The binder covered a surface of ribosomal RNA small subunit methyltransferase G from Rhodobacterales that combined helices bearing tryptophan, alanine and arginine with a neighbouring group of loops. The 78-residue minibinder laid its first and third helices against the helical part and extended a tyrosine-rich loop across the rest. All structures and binding effects described here were computed, and none was measured.

Target sequence: MSIISTHFDVSRETQDALDHLEVLVRKWNPRINLVAKSTLAALQDRHFADGIALIRYGEGVGKWVDLGSGGGFPGLVVAIIEGGKRPIKLIESDGRKCAFLATARRELGLSVEIVNSRIEAADPQRAEVISARALAPLPGLLEFSARHVAEDGALLFLKGANWRSEDLVARKNWEYDLEVFDNPAGTGSVILKIKNARRIKQ

Starting binder: LSAAERQALIDANLARLDVLTDEIFELFPGDPDGYDYDNYDDYYGSGYYYYDPSQFTDEHRALLRRLDATDDIVMDLR

Predicted complex (target, then binder):
């Protein structure tokens, strides 16, 4: 019994798309390091389930931007589930990973825009939802997100067991509203939902 | 364009995408086991954002642009 089937109600069509994505990730990963080699055995239960868990906290139907999408996590999972419902954009600086993302978009028929750019160099996006995983510690994620988030937008970050210490460090230079949700995809991992982030004058 | 001509162009460009994908695999060989991307404790850390793109040559970038342009042709034809 997978984490996805145990904790989430995904359609057959969604599961078929995720199965196809798994085939693509396994094909490309030896060449371009889409995910850590040690996590390949757990693509569905870790990388995919993380994205599905996170999507439940995305509000509205406006633009969703995934920062530093890498091998497409959570960005491609967001595109599979939310792409027909709202605009999705993936920002990734590595052109090789962008080639993979474009291949996945074509093979899976996804509605998603792919931007090959460093996050700090891309035009501000005014996104309703910003997602990220494994991109930077929380202070860095806040810095990147501030450029792209709409005034009333939400930040959704996948974080591990050290999220409390990251929150403490971030609070030195940032104010924000924080909600913390358990992530069924991993022991001790959480989803941070952040709104109204702004820098504290030091 | 007739339906048959459109499909022939789609098929030709899909074949070109396969060739370009093989060229990407040849130009970007997999990392050896010594690369620290297997660090599971950094799963939620910052590993992928700090990848250094200066390793790519103009040939690498041209290849990726050709792949992207060819993909756009297929999407436009469909």
């Amino acid at each position: 019994m997978s984490i996805i089937s145990t904790h989430f109600d995904v359609s057959r069509e969604t599961q078929d798309a995720l199965d196809h994505l798994e085939v693509l990730v396994r094909k490309w990963n030896p060449r371009i390091n889409l995910v850590a080699k040690s996590t390949l055995a757990a693509l569905q239960d870790r990388h995919f389930a993380d994205g599905i868990a996170l999507i439940r906290y995305g509000e509205g139907v406006g633009k969703w931007v995934d920062l530093g999408s890498g091998g497409g996590f959570p960005g491609l999972v967001v595109a599979i589930i939310e792409g027909g419902k709202r605009p999705i954009k993936l920002i990734e600086s590595d052109g090789r990973k962008c080639a993979f993302l474009a291949t996945a978009r074509r093979e899976l028929g996804l509605s998603v825009e792919i931007v090959n750019s460093r996050i700090e160099a891309a035009d501000p996006q005014r996104a309703e939802v910003i997602s990220a995983r494994a991109l930077a510690p929380l202070p860095g994620l806040l810095e990147f997100s501030a450029r792209h988030v709409a005034e009333d937008g939400a930040l959704l970050f996948l974080k591990g067991a050290n999220w409390r210490s990251e929150d403490l460090v971030a609070r030195k230079n940032w104010e924000y509203d924080l909600e913390v949700f358990d992530n069924p995809a991993g022991t001790g991992s959480v989803i941070l939902k952040i709104k109204n982030a702004r820098r504290i004058k030091q | 364009l007739s339906a048959a001509e459109r499909q022939a162009l789609i098929d030709a460009n899909l074949a070109r995408l396969d060739v370009l994908t093989d060229e990407i695999f040849e130009l970007f060989p997999g990392d050896p086991d010594g690369y620290d991307y297997d660090n599971y404790d950094d799963y939620y850390g910052s590993g992928y954002y700090y990848y250094d793109p200066s390793q790519f040559t103009d040939e690498h970038r041209a290849l990726l642009r050709r792949l992207d342009a060819t993909d756009d042709i297929v999407m436009d034809l469909r």

Applied to the starting binder, L14D/D31S was predicted to be detrimental to binding. Binder L14, in the first helix, had grazed target R106, and the loop residue D31 had grazed target N33. The variant could not be placed reliably, and such light contacts did not explain why. Neither substitution was kept.

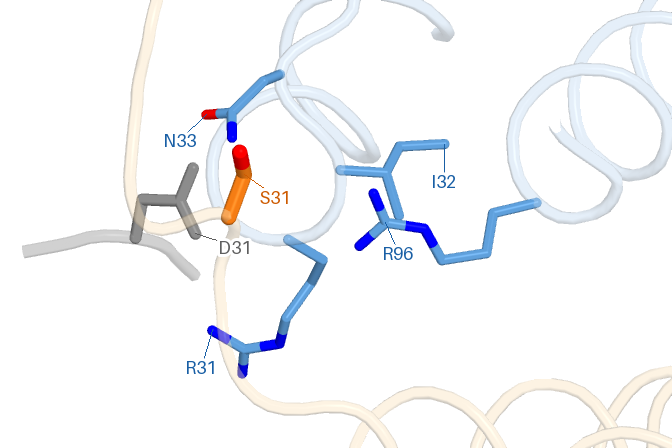
D31S laid onto the earlier pose, with the old side chain gray, the new one orange, and target R31, I32, N33 and R96 blue. Dashes in these pictures mark polar contacts in a single prediction; the text follows the consensus of the predictions, so the two can differ.

For predicted binding, D31V was neutral. Valine brushed target I32 as well as N33, while binder Y43 lost a hydrogen bond to the backbone of target R46 and its packing against target D50. The charge at position 31 seemed dispensable, and the starting binder remained the best design so far.

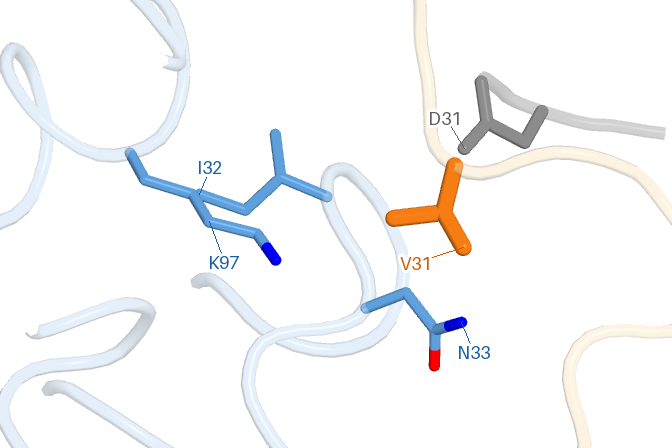
D31V near target I32, N33 and K97, with the old binder laid onto the new pose.

Carrying Y51F, the modelled complex appeared more stable than the starting one. The ring, in the binder's long loop, still rested on target D94, and its backbone now hydrogen-bonded to target S93 and R118. Binder Y48, Y49 and Y50 gained contacts with target P137, L135 and I119, respectively. Removing the hydroxyl may have let the loop settle closer. Y51F was carried forward.

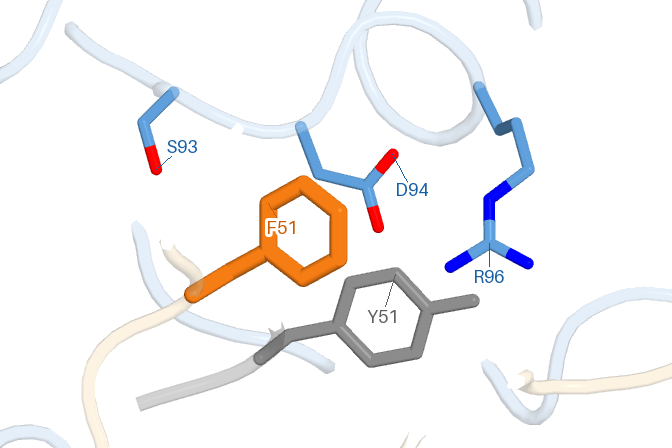
Y51F beside target S93, D94 and R96.

For the binder carrying F25L, predicted association was disfavored relative to the best design so far. Binder F25, in the first helix, had lain against target W28 and R31. Leucine kept both and reached target K27, but the binder moved and its D52 lost a salt bridge to target R118. A flat ring probably suited the tryptophan and arginine better, and F25 stayed.

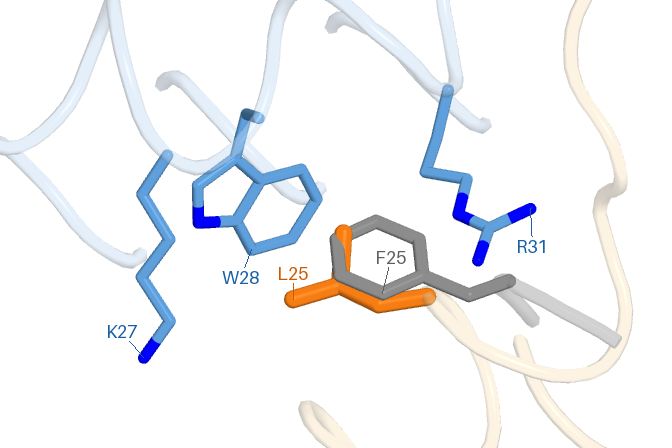
F25L beside target K27, W28 and R31.

The combination P29W/Y48L/F51H/D52Y was predicted to be highly detrimental to binding. Among these loop residues, P29 had no consistent partner, but Y48 had covered target A136 and P137, F51 had engaged target S93, D94 and R118, and D52 had paired with that arginine. No dependable pose emerged, perhaps because several neighbouring contacts were disturbed together. The set was dropped.

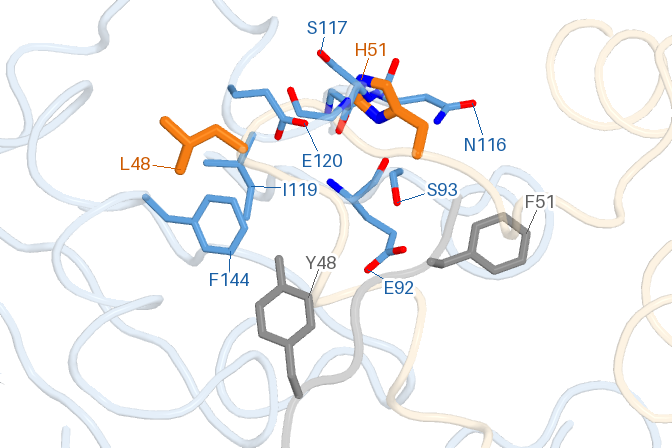
F51H and Y48L laid onto the earlier pose, with target residues including S93, R118, I119 and F144.

For computed binding, L17P/Y37I was strongly detrimental. Binder L17 had leaned on target R106, whereas Y37, in the second helix, had made no lasting contact. The variant had no well-defined placement and was discarded. Proline lacks the amide hydrogen that a helix needs and may have distorted the first helix, although its effect was not isolated.

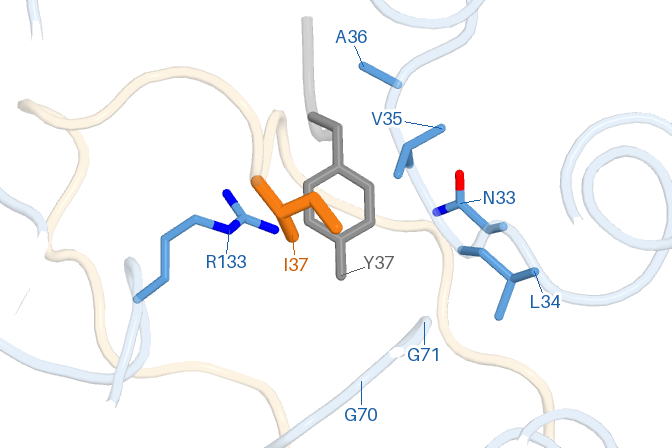
Y37I with target residues including N33, L34, V35 and R133.

With F28L/P53L, the modelled complex appeared far less stable than the best design so far. Binder F28, in the first helix, had lain against target R96, and the loop residue P53 against target S93 and R118. Losing an aromatic face, proline's restraint on the loop, or both could explain why no reliable pose was found. Both original residues stayed.

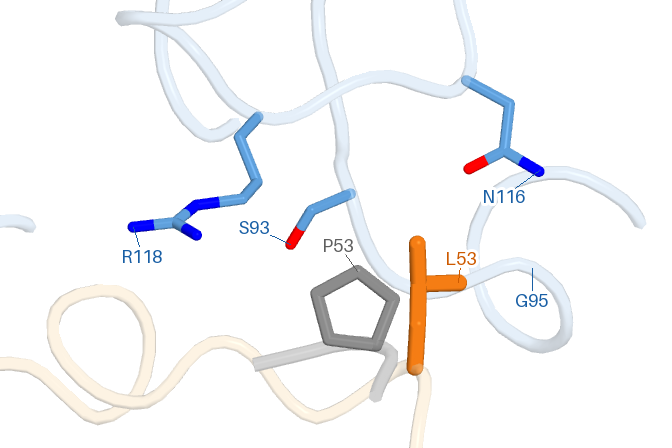
P53L near target S93, G95, N116 and R118.

For the binder carrying L67F, predicted association was strongly favored over the best design so far. This third-helix position sat against target A99 before and after. Alanine's small side chain leaves room on a helix surface, and the larger ring plausibly filled it more completely. L67F was carried forward with Y51F.

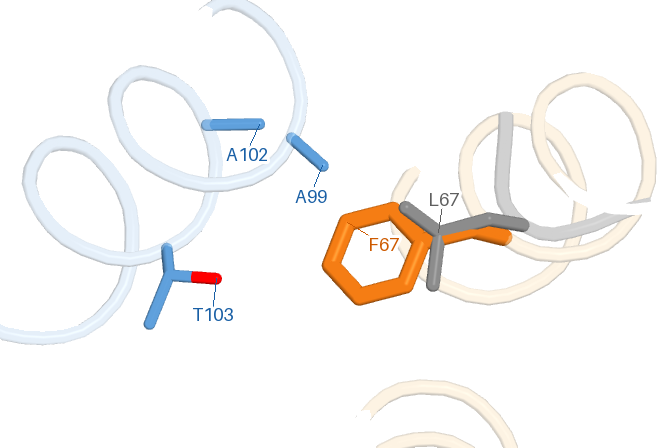
L67F facing target A99, A102 and T103.

Applied to that design, G47D/Y48D was predicted to be neutral for binding. Binder G47 had skimmed target L135, A136 and P137, and Y48 had rested on the latter two. Neither aspartate held a contact, and in the altered pose binder Y43 and Y44 also lost some. These losses did not explain the even outcome, and the pair was not adopted.

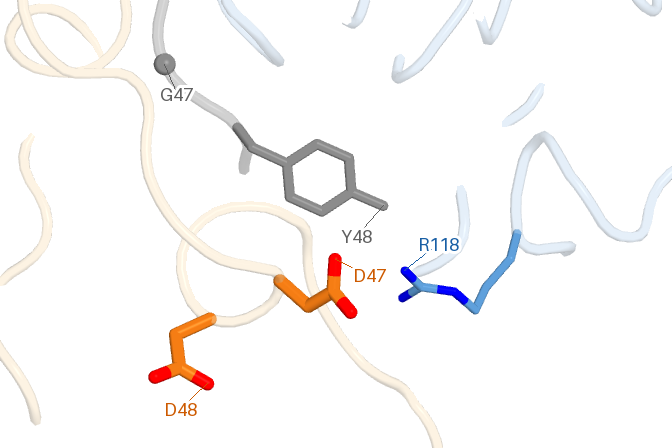
G47D and Y48D with target R118, the old binder laid onto the new pose.

For predicted binding, F25W/D38Q was beneficial. Tryptophan kept target W28 and R31 and reached K27, but gave up target I32 and the backbone hydrogen bond to R31. In the second helix, Q38 lost aspartate's faint contact with target N33. As the binder shifted, its Y48 gained target A134 and L135 and a hydrogen bond to K159, while its Y43 left target H47 and R133. Neither substitution could be credited alone, and both were kept.

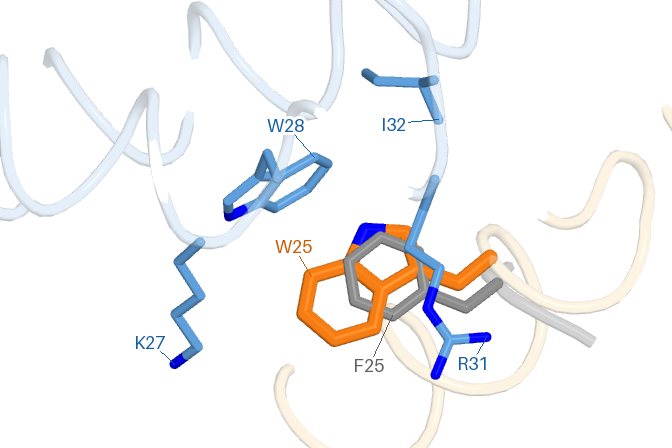
F25W beside target K27, W28, R31 and I32.

Carrying W25F/P29E/D31V/Y44Q, the modelled complex appeared more stable than the best design so far. The restored F25 regained target I32 and its backbone hydrogen bond to target R31, which E29, like proline, only brushed. V31 now lay against target R96 and hydrogen-bonded to it through the backbone. Q44 traded tyrosine's packing on target G160 and S189 for a backbone hydrogen bond to target N162. Binder P32 and D33 gained hydrogen bonds to target R96 and N33, respectively. D31V alone had been neutral, so any benefit from it probably depended on its surroundings. All four were carried forward.

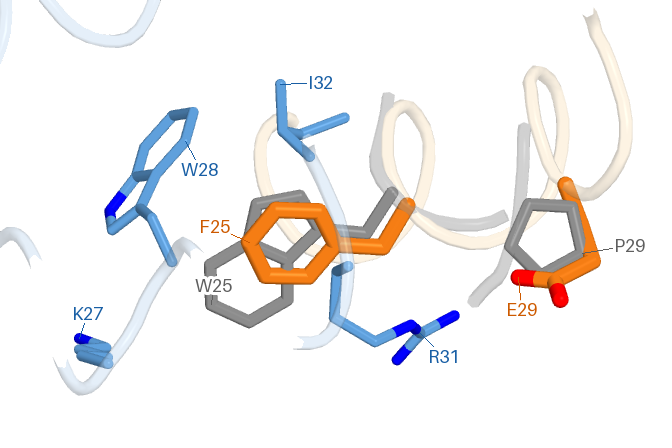
W25F and P29E near target K27, W28, R31 and I32.

For the binder carrying E26K, predicted association was on par with the best design so far. Binder E26, in the first helix, had formed a salt bridge with target R31, which lysine hardly touched. The bridge evidently added little, as is common where water competes for charges. E26 was retained.

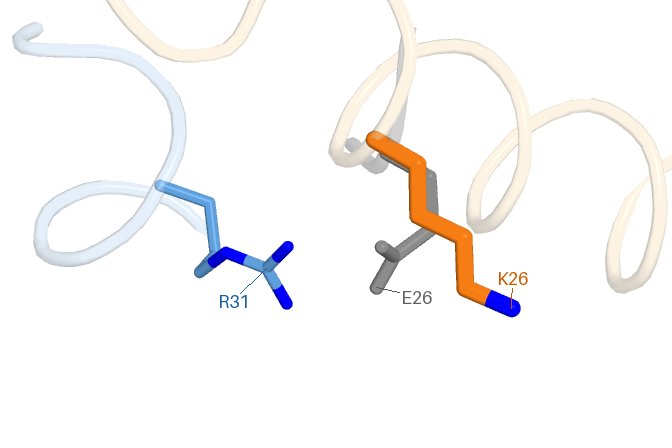
E26K beside target R31.

The pair F28Q/F67I was predicted to be severely detrimental to binding. It removed the binder's rings from target R96 and A99, leaving no trustworthy pose, and was rejected. Glutamine offers less nonpolar surface, and isoleucine is smaller than phenylalanine and branched near the backbone, so either could have been responsible.

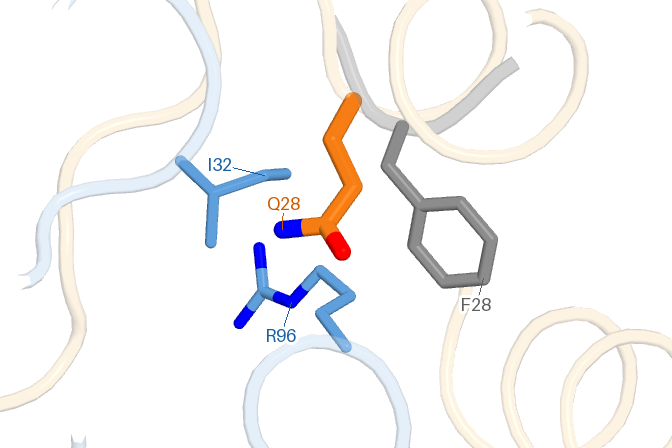
F28Q laid onto the earlier pose, near target I32 and R96.

For computed binding, Y37L/Y50E was neutral. Binder Y37 had only grazed target N33, but Y50 had nestled among target R118, I119, E120, L135 and F144, hydrogen-bonding to E120 and the I119 backbone. Neither replacement kept a steady contact. The binder repositioned, and its Y48 moved from target A134 and A136 to R118 and I119, apparently standing in for the missing ring. The pair was not kept.

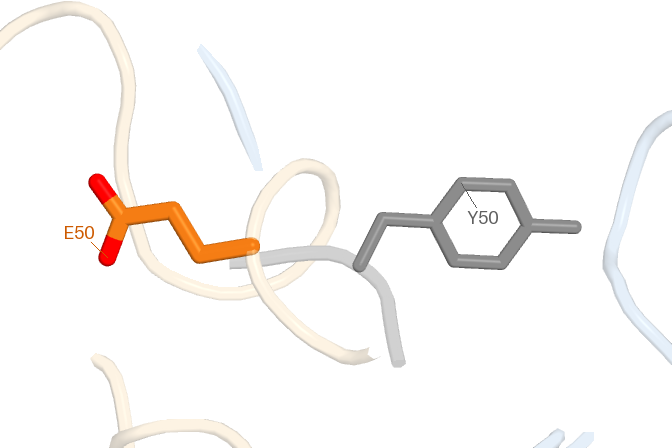
Y50E, with the old binder laid onto the new pose and no target residue close enough to draw.

With E29F/Y40L, the modelled complex appeared much less stable than the best design so far. Binder F29 gained packing against target R31, but L40, in the second helix, lost tyrosine's hydrogen bond to target R133 and its contact with A134. The pose changed, and binder F25 and V31 lost their backbone hydrogen bonds to the target. Either the missing tyrosine or the added ring may have displaced the binder, and neither substitution was adopted.

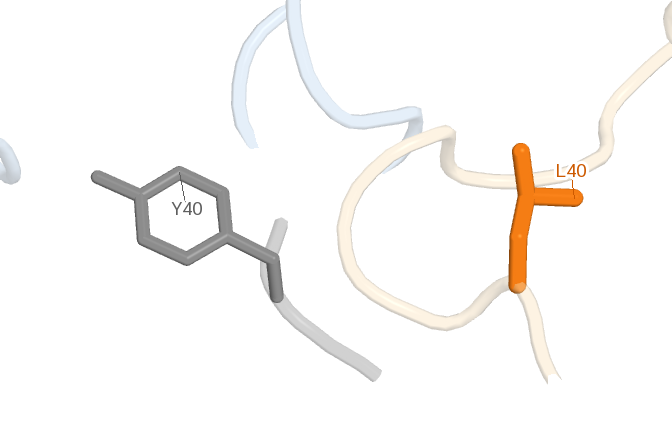
Y40L, with the old binder laid onto the new pose and no target residue within drawing range.

The best design overall carried P29E/D31V/D38Q/Y44Q/Y51F/L67F. It had a confidently modelled interface and was predicted to bind far better than the start.

Its sequence: LSAAERQALIDANLARLDVLTDEIFELFEGVPDGYDYQNYDDYQGSGYYYFDPSQFTDEHRALLRRFDATDDIVMDLR

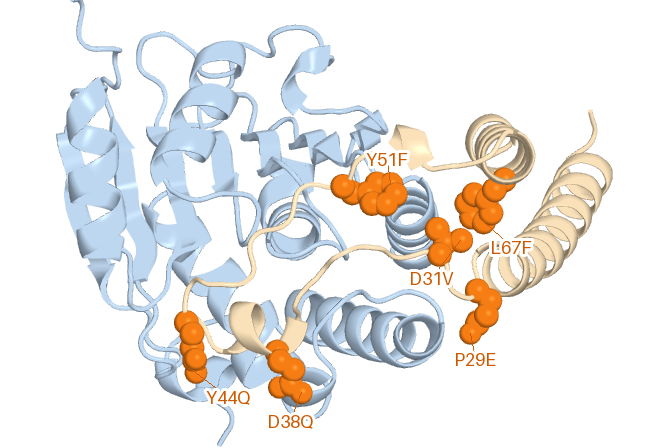
The whole final complex, with the target pale blue, the binder pale orange and side chains that differ from the start as orange spheres.

The predictions favored aromatic side chains at several separate sites. Single substitutions gave the clearest evidence: phenylalanine over leucine at binder position 67, facing target A99; phenylalanine over tyrosine at 51, on target D94; and a ring over leucine at 25, against target W28 and R31. Combined substitutions suggested, less firmly, keeping binder L17 on target R106, F28 on target R96, Y40 at target R133 and P53 on target R118. Binder D71's salt bridges to target R105 and R106, and binder Y43's hydrogen bond to target D50, appeared in both the starting and final models but were never tested directly.

Charge mattered little at binder positions 26 and 31, and designs lacking either Y48 or Y50 held level while the other remained. The predictions argued against proline within the first helix, smaller non-aromatic side chains at 25, 28, 40 or 67, and replacing binder Y48, F51 and D52 together.